# Design review: a nanobody against a Magnetococcales acylphosphatase

The target is an acylphosphatase from Magnetococcales, a small enzyme of a family that hydrolyzes acyl phosphates. The binder is a nanobody (VHH).

Target sequence: MTQDLLLHKRLVVVGRVQGVYYRVSTQQEAEKLGVRGWVKNRPDGAVEIEVHGSPSSVAALVAWCQHGPPGARVESVTSDDCPAVEYPDFQIIRP

Starting nanobody: QVQLVESGGGVVQAGGSLRLSCAASGSAFEILSAAWYRQAPGNVRRLVAAIYLVTGTTNYEDSVRGRFTISRDNAENTVSLQMNSLKPEDTAIYYCNVAVLDLRSGRFYTSWGQGTQVTVSS

Backbone model:
Amino acid sequence: MTQDLLLHKRLVVVGRVQGVYYRVSTQQEAEKLGVRGWVKNRPDGAVEIEVHGSPSSVAALVAWCQHGPPGARVESVTSDDCPAVEYPDFQIIRP
Amino acid sequence: QVQLVESGGGVVQAGGSLRLSCAASGSAFEILSAAWYRQAPGNVRRLVAAIYLVTGTTNYEDSVRGRFTISRDNAENTVSLQMNSLKPEDTAIYYCNVAVLDLRSGRFYTSWGQGTQVTVSS
Repeated sequence: MTQDLLLHKRLVVVGRVQGVYYRVSTQQEAEKLGVRGWVKNRPDGAVEIEVHGSPSSVAALVAWCQHGPPGARVESVTSDDCPAVEYPDFQIIRP
Repeated sequence: QVQLVESGGGVVQAGGSLRLSCAASGSAFEILSAAWYRQAPGNVRRLVAAIYLVTGTTNYEDSVRGRFTISRDNAENTVSLQMNSLKPEDTAIYYCNVAVLDLRSGRFYTSWGQGTQVTVSS
């Protein structure tokens, strides 16, 4: 029932979040949760994430992003709806 | 919004142990993650330990690894921090933070406890 409804979110993570394995750790957690999308570093120092999955799995990834890996210091996480897109996996986007 | 009750703080000698608990109460919610932060005088609040309840992943800051253990207690909505081999530098106000899914609205939010003092004397 709720498994048929997917959420599609764009997240922006602000703080000391680059150079601390945030993208790799996000990918690992996303794979455990079974969500699809991507994570990338932004030029302004933020980490940007697009995540698609069940409501519970997306909420769990958002919860993870609040703290990130041990080396990170997260100041804020914002979440907005985004268009539905089907991705085969969860990728790290590099320049 | 959920209400958080932190307990277990206090004064202890160096080398001792304390166990902090964070109990969440309210209606129609699910805890997705819990974390403990600490703030020493004159410093920013920093992450100590986190547990992600869906995956079981745990994270610790380096200075507490091997001494502190974050875990879910027998109660579904209670998370604990076992603190062993305490040092004077562990002295701080400890704050519980939980990430919550509101089951009625589907909204996600975080909530903070009011803090509990831990003082480690040498």

The site is mostly helical. On the target, Glu29, Lys32 and Leu33 form a partly charged patch beside a helical stretch that presents Ser56, Ala59, Ala60, Val62, Ala63, Trp64, Gln66 and His67. Loop residues Gly68, Pro69 and Pro70 and strand residue Arg73 complete it.

Numbering is sequential along each chain and follows no antibody scheme. All structures and binding effects described here come from computation, not measurement. Each trial makes substitutions in the nanobody, starting from the best design so far, and is judged against that design.

## CDR1, CDR2 and the helical face

Trial 1 applies Tyr52Gly, and predicted binding is greatly reduced. In the starting design, this CDR2 tyrosine lies against the target's Trp64 and His67; with glycine, the nanobody has no reliable placement. Removing the ring probably leaves a gap beside these aromatic side chains and may also loosen the loop.

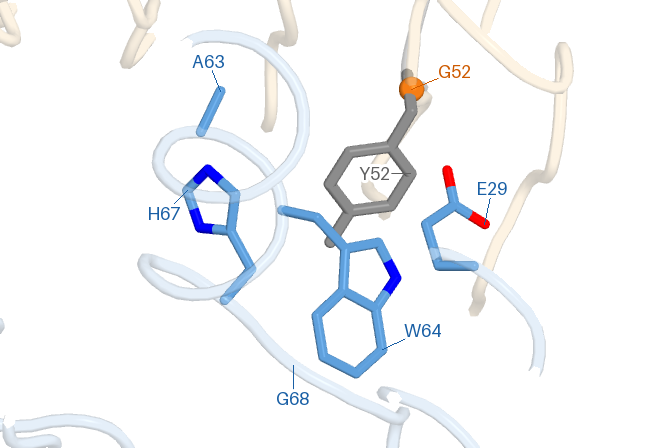
Tyr52Gly is overlaid on the earlier pose, with the old side chain in gray, the new residue in orange and target residues, including Trp64 and His67, in blue. Dashes in these pictures mark polar contacts in a single prediction; the description keeps to bonds found in a majority of the models.

Trial 2 examines Ser33Gly/Thr55Val, and the result is a large predicted loss. Ser33 in CDR1 only grazes target Ala63 and His67, whereas Thr55 in CDR2 hydrogen-bonds to target Glu29 and rests against Glu29, Lys32 and Leu33. Valine keeps threonine's shape but lacks its hydroxyl. That could explain why the variant finds no convincing fit, although the glycine may contribute.

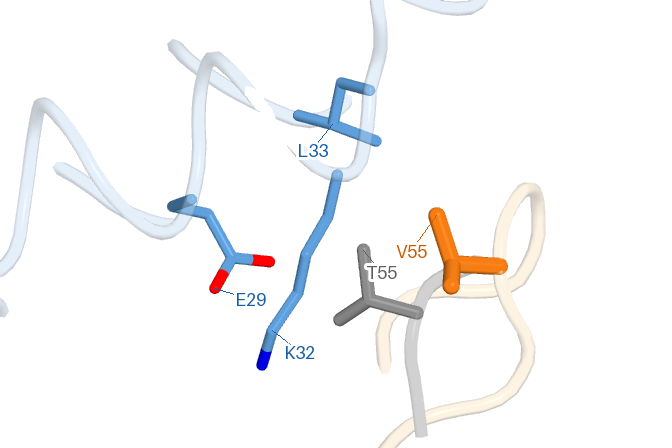
Thr55Val is shown with target Glu29, Lys32 and Leu33.

When trial 3 introduces Ser33Asp, the modelled complex is much weaker. Serine's light contact with target Ala63 and His67 gives way to an uncertain binding arrangement. A carboxylate this near the helix may lose water without finding a compensating partner.

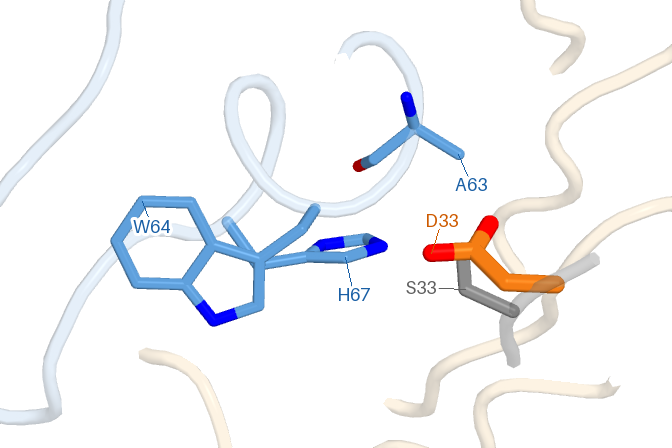
Ser33Asp is shown with target Ala63, Trp64 and His67.

## Around target Gln66, His67 and the adjoining loop

With Ala50Thr/Asn97Gln applied in trial 4, binding is expected to fall sharply. Ala50 in CDR2 just reaches target His67, and Asn97 in CDR3 sits against the same residue. Both replacements are larger, so crowding of the histidine is plausible, but there is no trustworthy structure to confirm it.

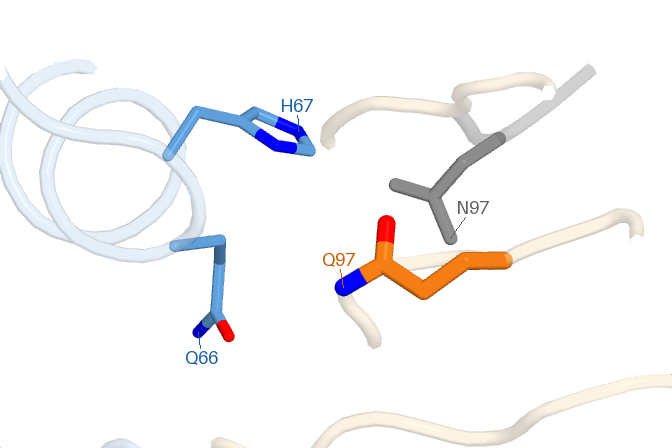
Asn97Gln is shown with target Gln66 and His67.

Trial 5 tests Ser33Tyr/Thr110Ser, and computed binding falls far below that of the best design so far. Tyrosine puts a large ring where serine skims target Ala63 and His67, while CDR3 position 110 loses a methyl group where it meets target Gln66. The new contacts cannot be assigned, and either change could be responsible.

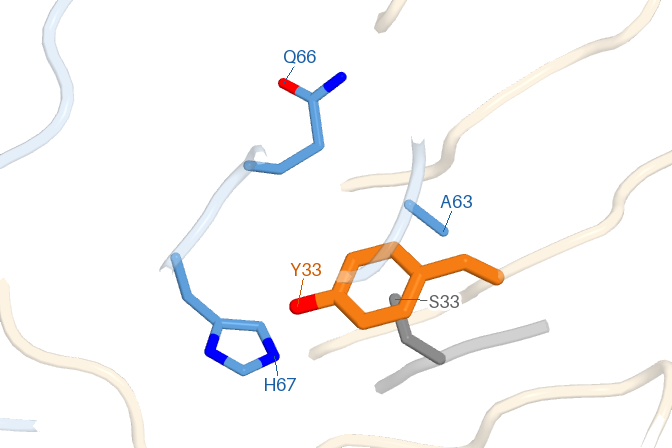
Ser33Tyr is shown with target Ala63, Gln66 and His67.

When Asn59His/Asn97Arg is introduced in trial 6, the predicted complex is far weaker. Asn59 in CDR2 originally leans on target Pro70, and Asn97 on target His67; the variant has no well-defined position. A long, charged arginine may be hard to house beside the histidine, though its effect cannot be separated from that of the nanobody's new His59.

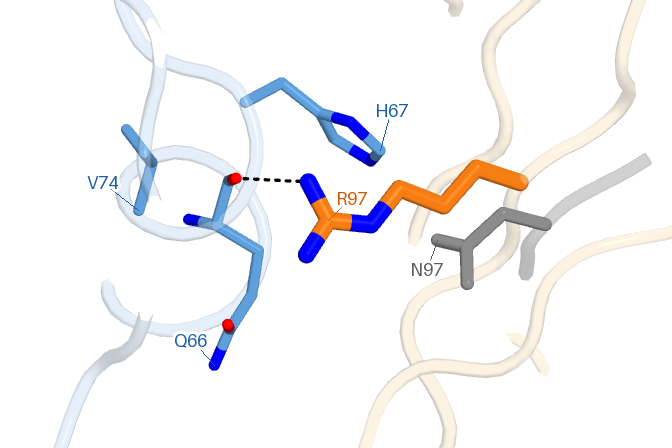
Asn97Arg is shown with target Gln66, His67 and Val74.

With Tyr52Pro in trial 7, predicted binding is severely reduced. Proline removes the aromatic surface that meets target Trp64 and His67, and it also constrains the backbone. As with glycine, no dependable complex emerges, which suggests that the missing ring is the shared problem.

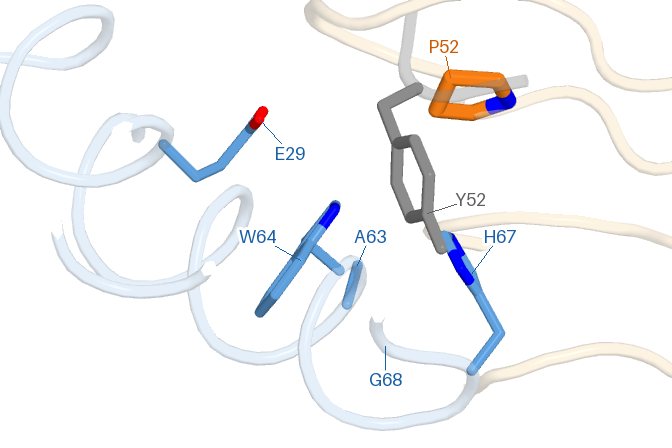
Tyr52Pro is overlaid on the earlier pose near target Ala63, Trp64 and His67.

Trial 8 examines Asn59Leu, and the result is a large loss in computed binding. Leucine might seem a good neighbor for target Pro70, which the asparagine touches, yet the variant cannot be placed with confidence. The amide's polarity or flat shape may matter, but the original contact does not explain the loss.

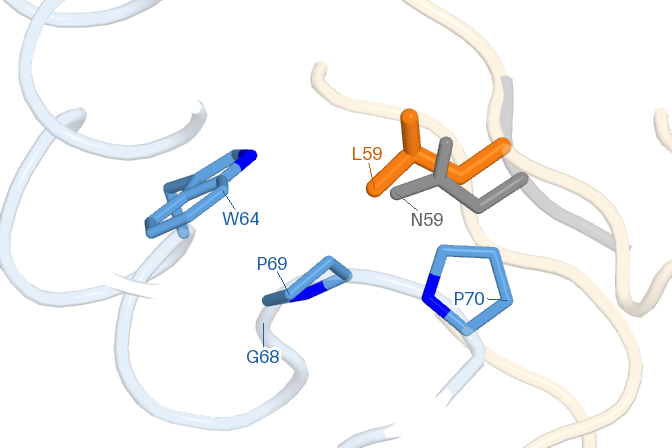
Asn59Leu is shown with target Trp64, Gly68, Pro69 and Pro70.

## The nonpolar surface at target Leu33, Val62 and Ala63

When trial 9 introduces Ala34Gly/Val54Ile, the modelled complex is much tighter. Val54 in CDR2 touches target Leu33 and Ala60, while Ile54 keeps only Leu33. Position 34 in CDR1 makes no persistent target contact before or after. The longer isoleucine may fit the leucine better, or glycine may let the neighboring backbone adjust, but neither can be credited alone. Both substitutions are carried forward.

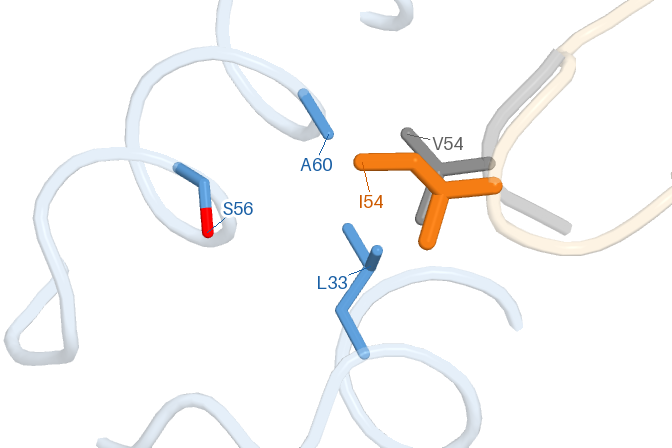
Val54Ile is shown with target Leu33, Ser56 and Ala60.

With Ile54Val/Phe108Tyr applied to that new design in trial 10, predicted binding drops steeply. Valine regains the contact with target Ala60. In CDR3, Phe108 covers target Val62, Ala63 and Gln66, whereas tyrosine meets Ala59 and Val62. The added hydroxyl may push the ring from a favorable seat, although reverting position 54 could also account for the loss.

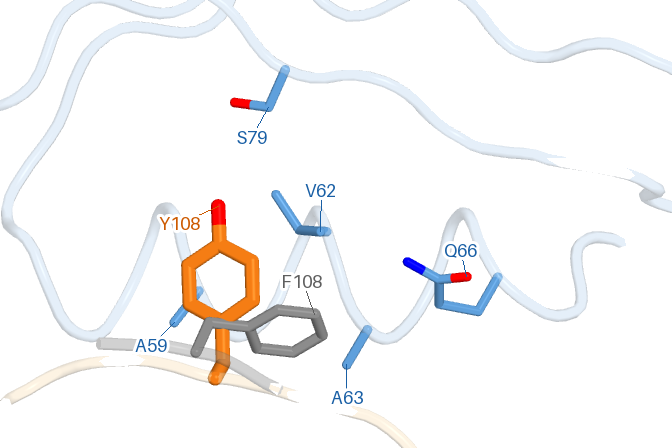
Phe108Tyr is shown with target Ala59, Val62, Ala63 and Gln66.

Trial 11 tests Ala99Met, and the result is a large predicted loss. This CDR3 alanine sits against target Ala63, and methionine extends the contact to Val62 and Gln66. Meanwhile, the nanobody's Phe108 trades target Ala63 for Ala59, and its Tyr52 picks up Ala63. Methionine appears to compete for surface that Phe108 already covers, so wider contact need not mean a better fit.

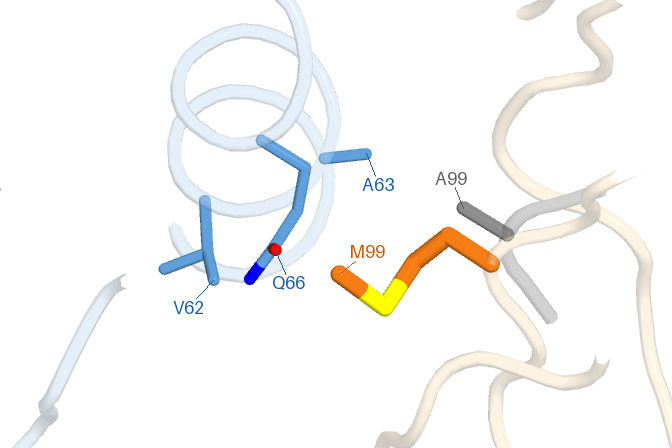
Ala99Met is shown with target Val62, Ala63 and Gln66.

## CDR2 between target Glu29 and His67

When Thr55His is introduced in trial 12, the computed complex is much weaker. Threonine offers a hydrogen bond to target Glu29 and a compact shape against Lys32 and Leu33. The bulkier imidazole probably cannot reproduce that geometry, though the variant's placement is too uncertain to show this.

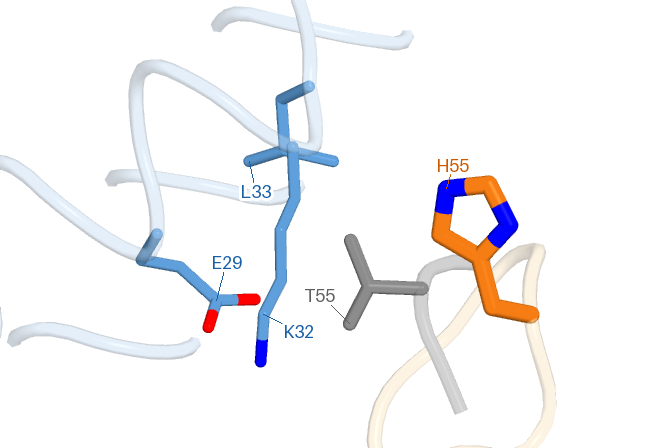
Thr55His is shown with target Glu29, Lys32 and Leu33.

With Ala50Lys/Tyr52Arg in trial 13, binding is expected to be greatly reduced. Long, positive side chains replace a small residue at the edge of target His67 and the ring that lies on target Trp64 and His67. No clear binding mode results. Crowding, buried charge and lost aromatic contact are all possible causes.

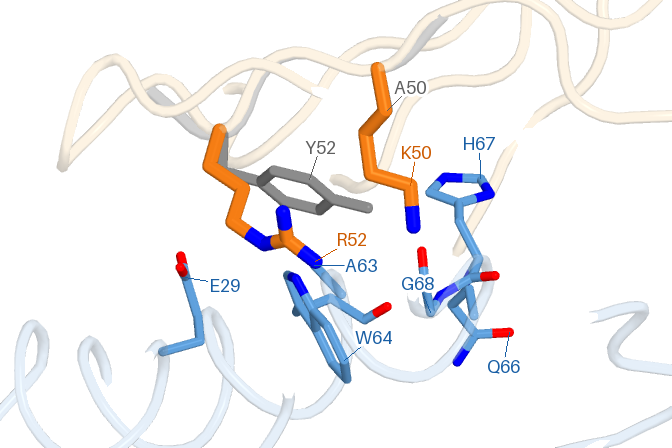
Ala50Lys/Tyr52Arg is overlaid on the earlier pose near target Glu29, Trp64, Gln66 and His67.

Trial 14 examines Thr55Asp, and predicted binding is far poorer than in the best design so far. The hydroxyl that bonds to target Glu29 becomes a carboxylate, which would likely repel it despite the nearby target Lys32. The nanobody again lacks a settled position. Together with the valine and histidine variants, this suggests a preference for a small, neutral hydrogen-bond donor.

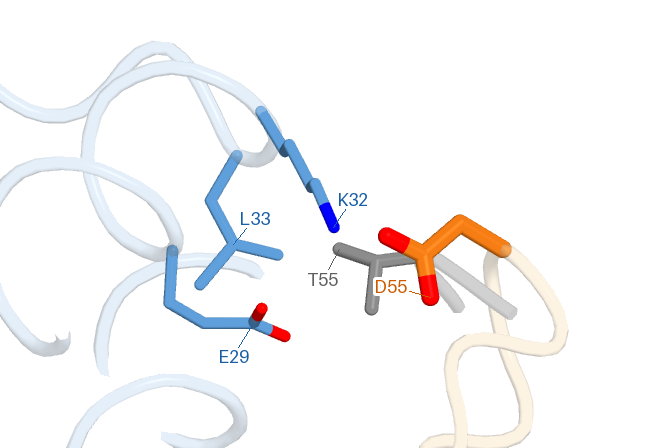
Thr55Asp is overlaid on the earlier pose near target Glu29, Lys32 and Leu33.

## The CDRs along the target helix from Ala59 to His67

When trial 15 introduces Asn97Asp/Phe108Trp, the modelled complex is far weaker. In the best design so far, Asn97 hydrogen-bonds to target His67; aspartate stays in contact but loses that bond. Trp108 keeps target Val62 and reaches Leu7 and Ala59, giving up Ala63 and Gln66. The lost bond, the new charge or the displaced ring could each be costly.

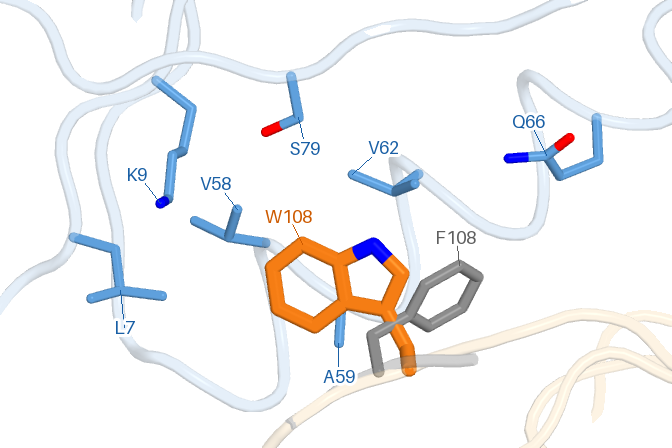
Phe108Trp is shown with target Leu7, Ala59, Val62 and Gln66.

With Leu32Ile/Ile54Val applied in trial 16, predicted binding is sharply reduced. Leu32 in CDR1 lies over target Ala59 and Ala63, and Ile54 meets target Leu33. Both replacements are conservative, yet the variant has no reliable fit. Branching nearer the backbone at position 32 may suit the alanine surface poorly. The reversion at 54 is shared with trial 10 but is isolated in neither.

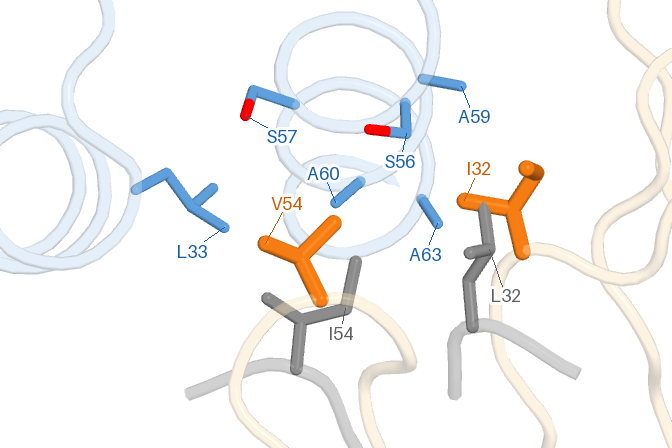
Leu32Ile/Ile54Val is shown with target Leu33, Ala59, Ala60 and Ala63.

Trial 17 tests Ala50Ser, and the result is a large computed loss. Alanine only brushes target His67, and the serine variant gives no dependable structure, so contacts say little about the size of the effect. The hydroxyl may be buried without a partner.

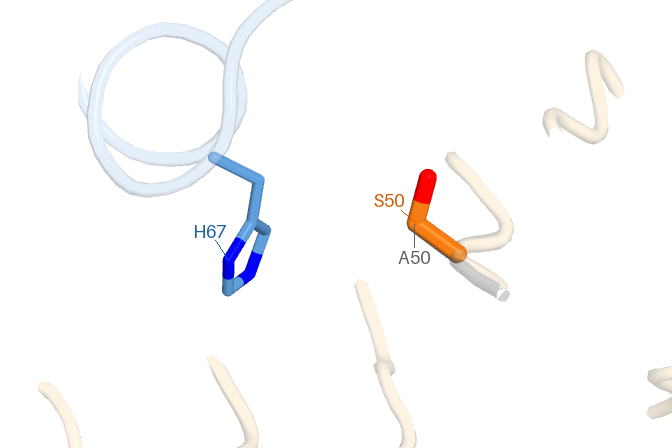
Ala50Ser is overlaid on the earlier pose beside target His67.

When Thr58Ile is introduced in trial 18, the predicted complex is tighter. Neither residue at this CDR2 position makes lasting contact with the target, so the interface does not explain the gain. Isoleucine might steady the segment that carries the nanobody's Thr57 and Asn59, which do touch the target. The substitution is carried forward.

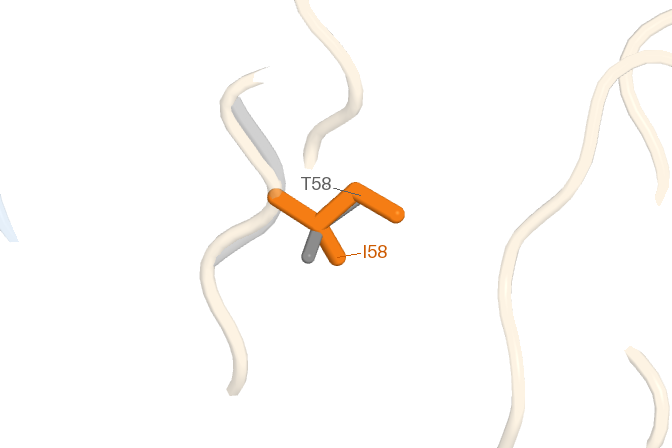
Thr58Ile is shown with no target residue close enough to be drawn.

With Tyr52Gln applied in trial 19, modelled binding is greatly reduced. Glutamine keeps the contact with target Trp64 but loses His67. Around that histidine, the nanobody's Ser33 gains a hydrogen bond and Ala50 makes firmer contact, while framework Leu47 loses touch. These adjustments apparently cannot replace a ring that spans both target residues.

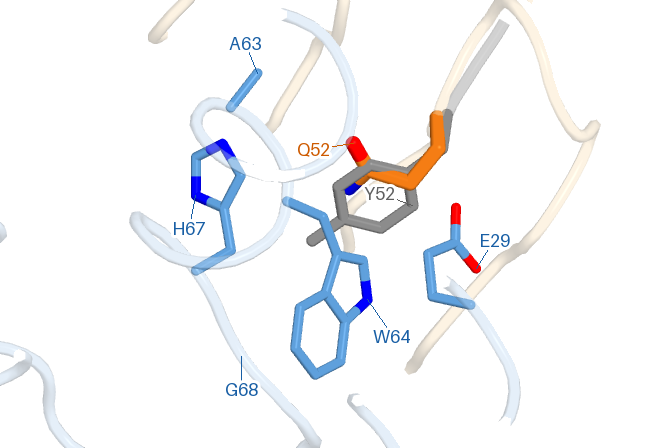
Tyr52Gln is shown with target Ala63, Trp64 and His67.

## The whole interface

The best design overall carries Ala34Gly/Val54Ile/Thr58Ile. It is predicted to bind far better than the starting nanobody, and its interface is modelled with confidence.

Final nanobody: QVQLVESGGGVVQAGGSLRLSCAASGSAFEILSGAWYRQAPGNVRRLVAAIYLITGTINYEDSVRGRFTISRDNAENTVSLQMNSLKPEDTAIYYCNVAVLDLRSGRFYTSWGQGTQVTVSS

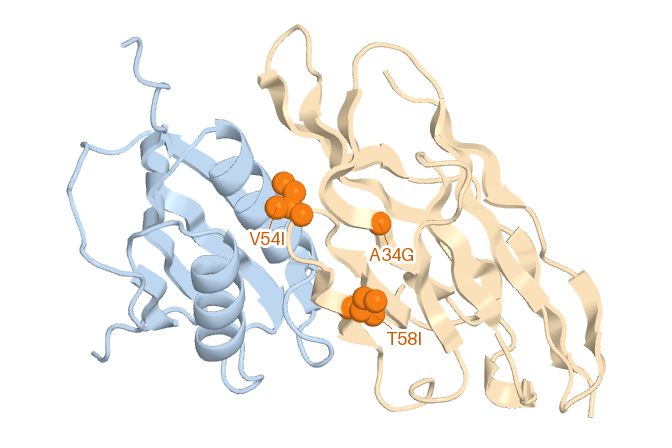
The final complex is shown with the target in pale blue, the nanobody in pale orange and the side chains that differ from the start as orange spheres.

The predictions favor a close, uncharged enclosure for target His67, formed by the nanobody's Ala35, Tyr37, Leu47, Tyr52 and Asn97, with a hydrogen bond from Tyr37. They favor keeping the aromatic ring at 52, the short amide at 97, and the small Ser33 and Ala50 alongside. Positions 35, 37 and 47 are untested, so their roles rest on structure alone.

Along the target's nonpolar surface, the favored nanobody residues are Leu32, a small Ala99 that leaves room for Phe108, and Ile54 in combination with Gly34. Facing target Glu29 and Lys32, the models retain the hydrogen-bonding Thr55 and Thr57, the latter untested. They also favor Asn59 against target Pro70 and Ile58 away from direct contact. Framework Arg46 remains near the like-charged target Arg73, with unknown effect.

The predictions argue against adding bulk or charge around target His67, placing an acid opposite target Glu29, or enlarging side chains merely to reach more surface. They favor compact, closely matched residues at the interface, with room for improvement in the supporting positions behind it.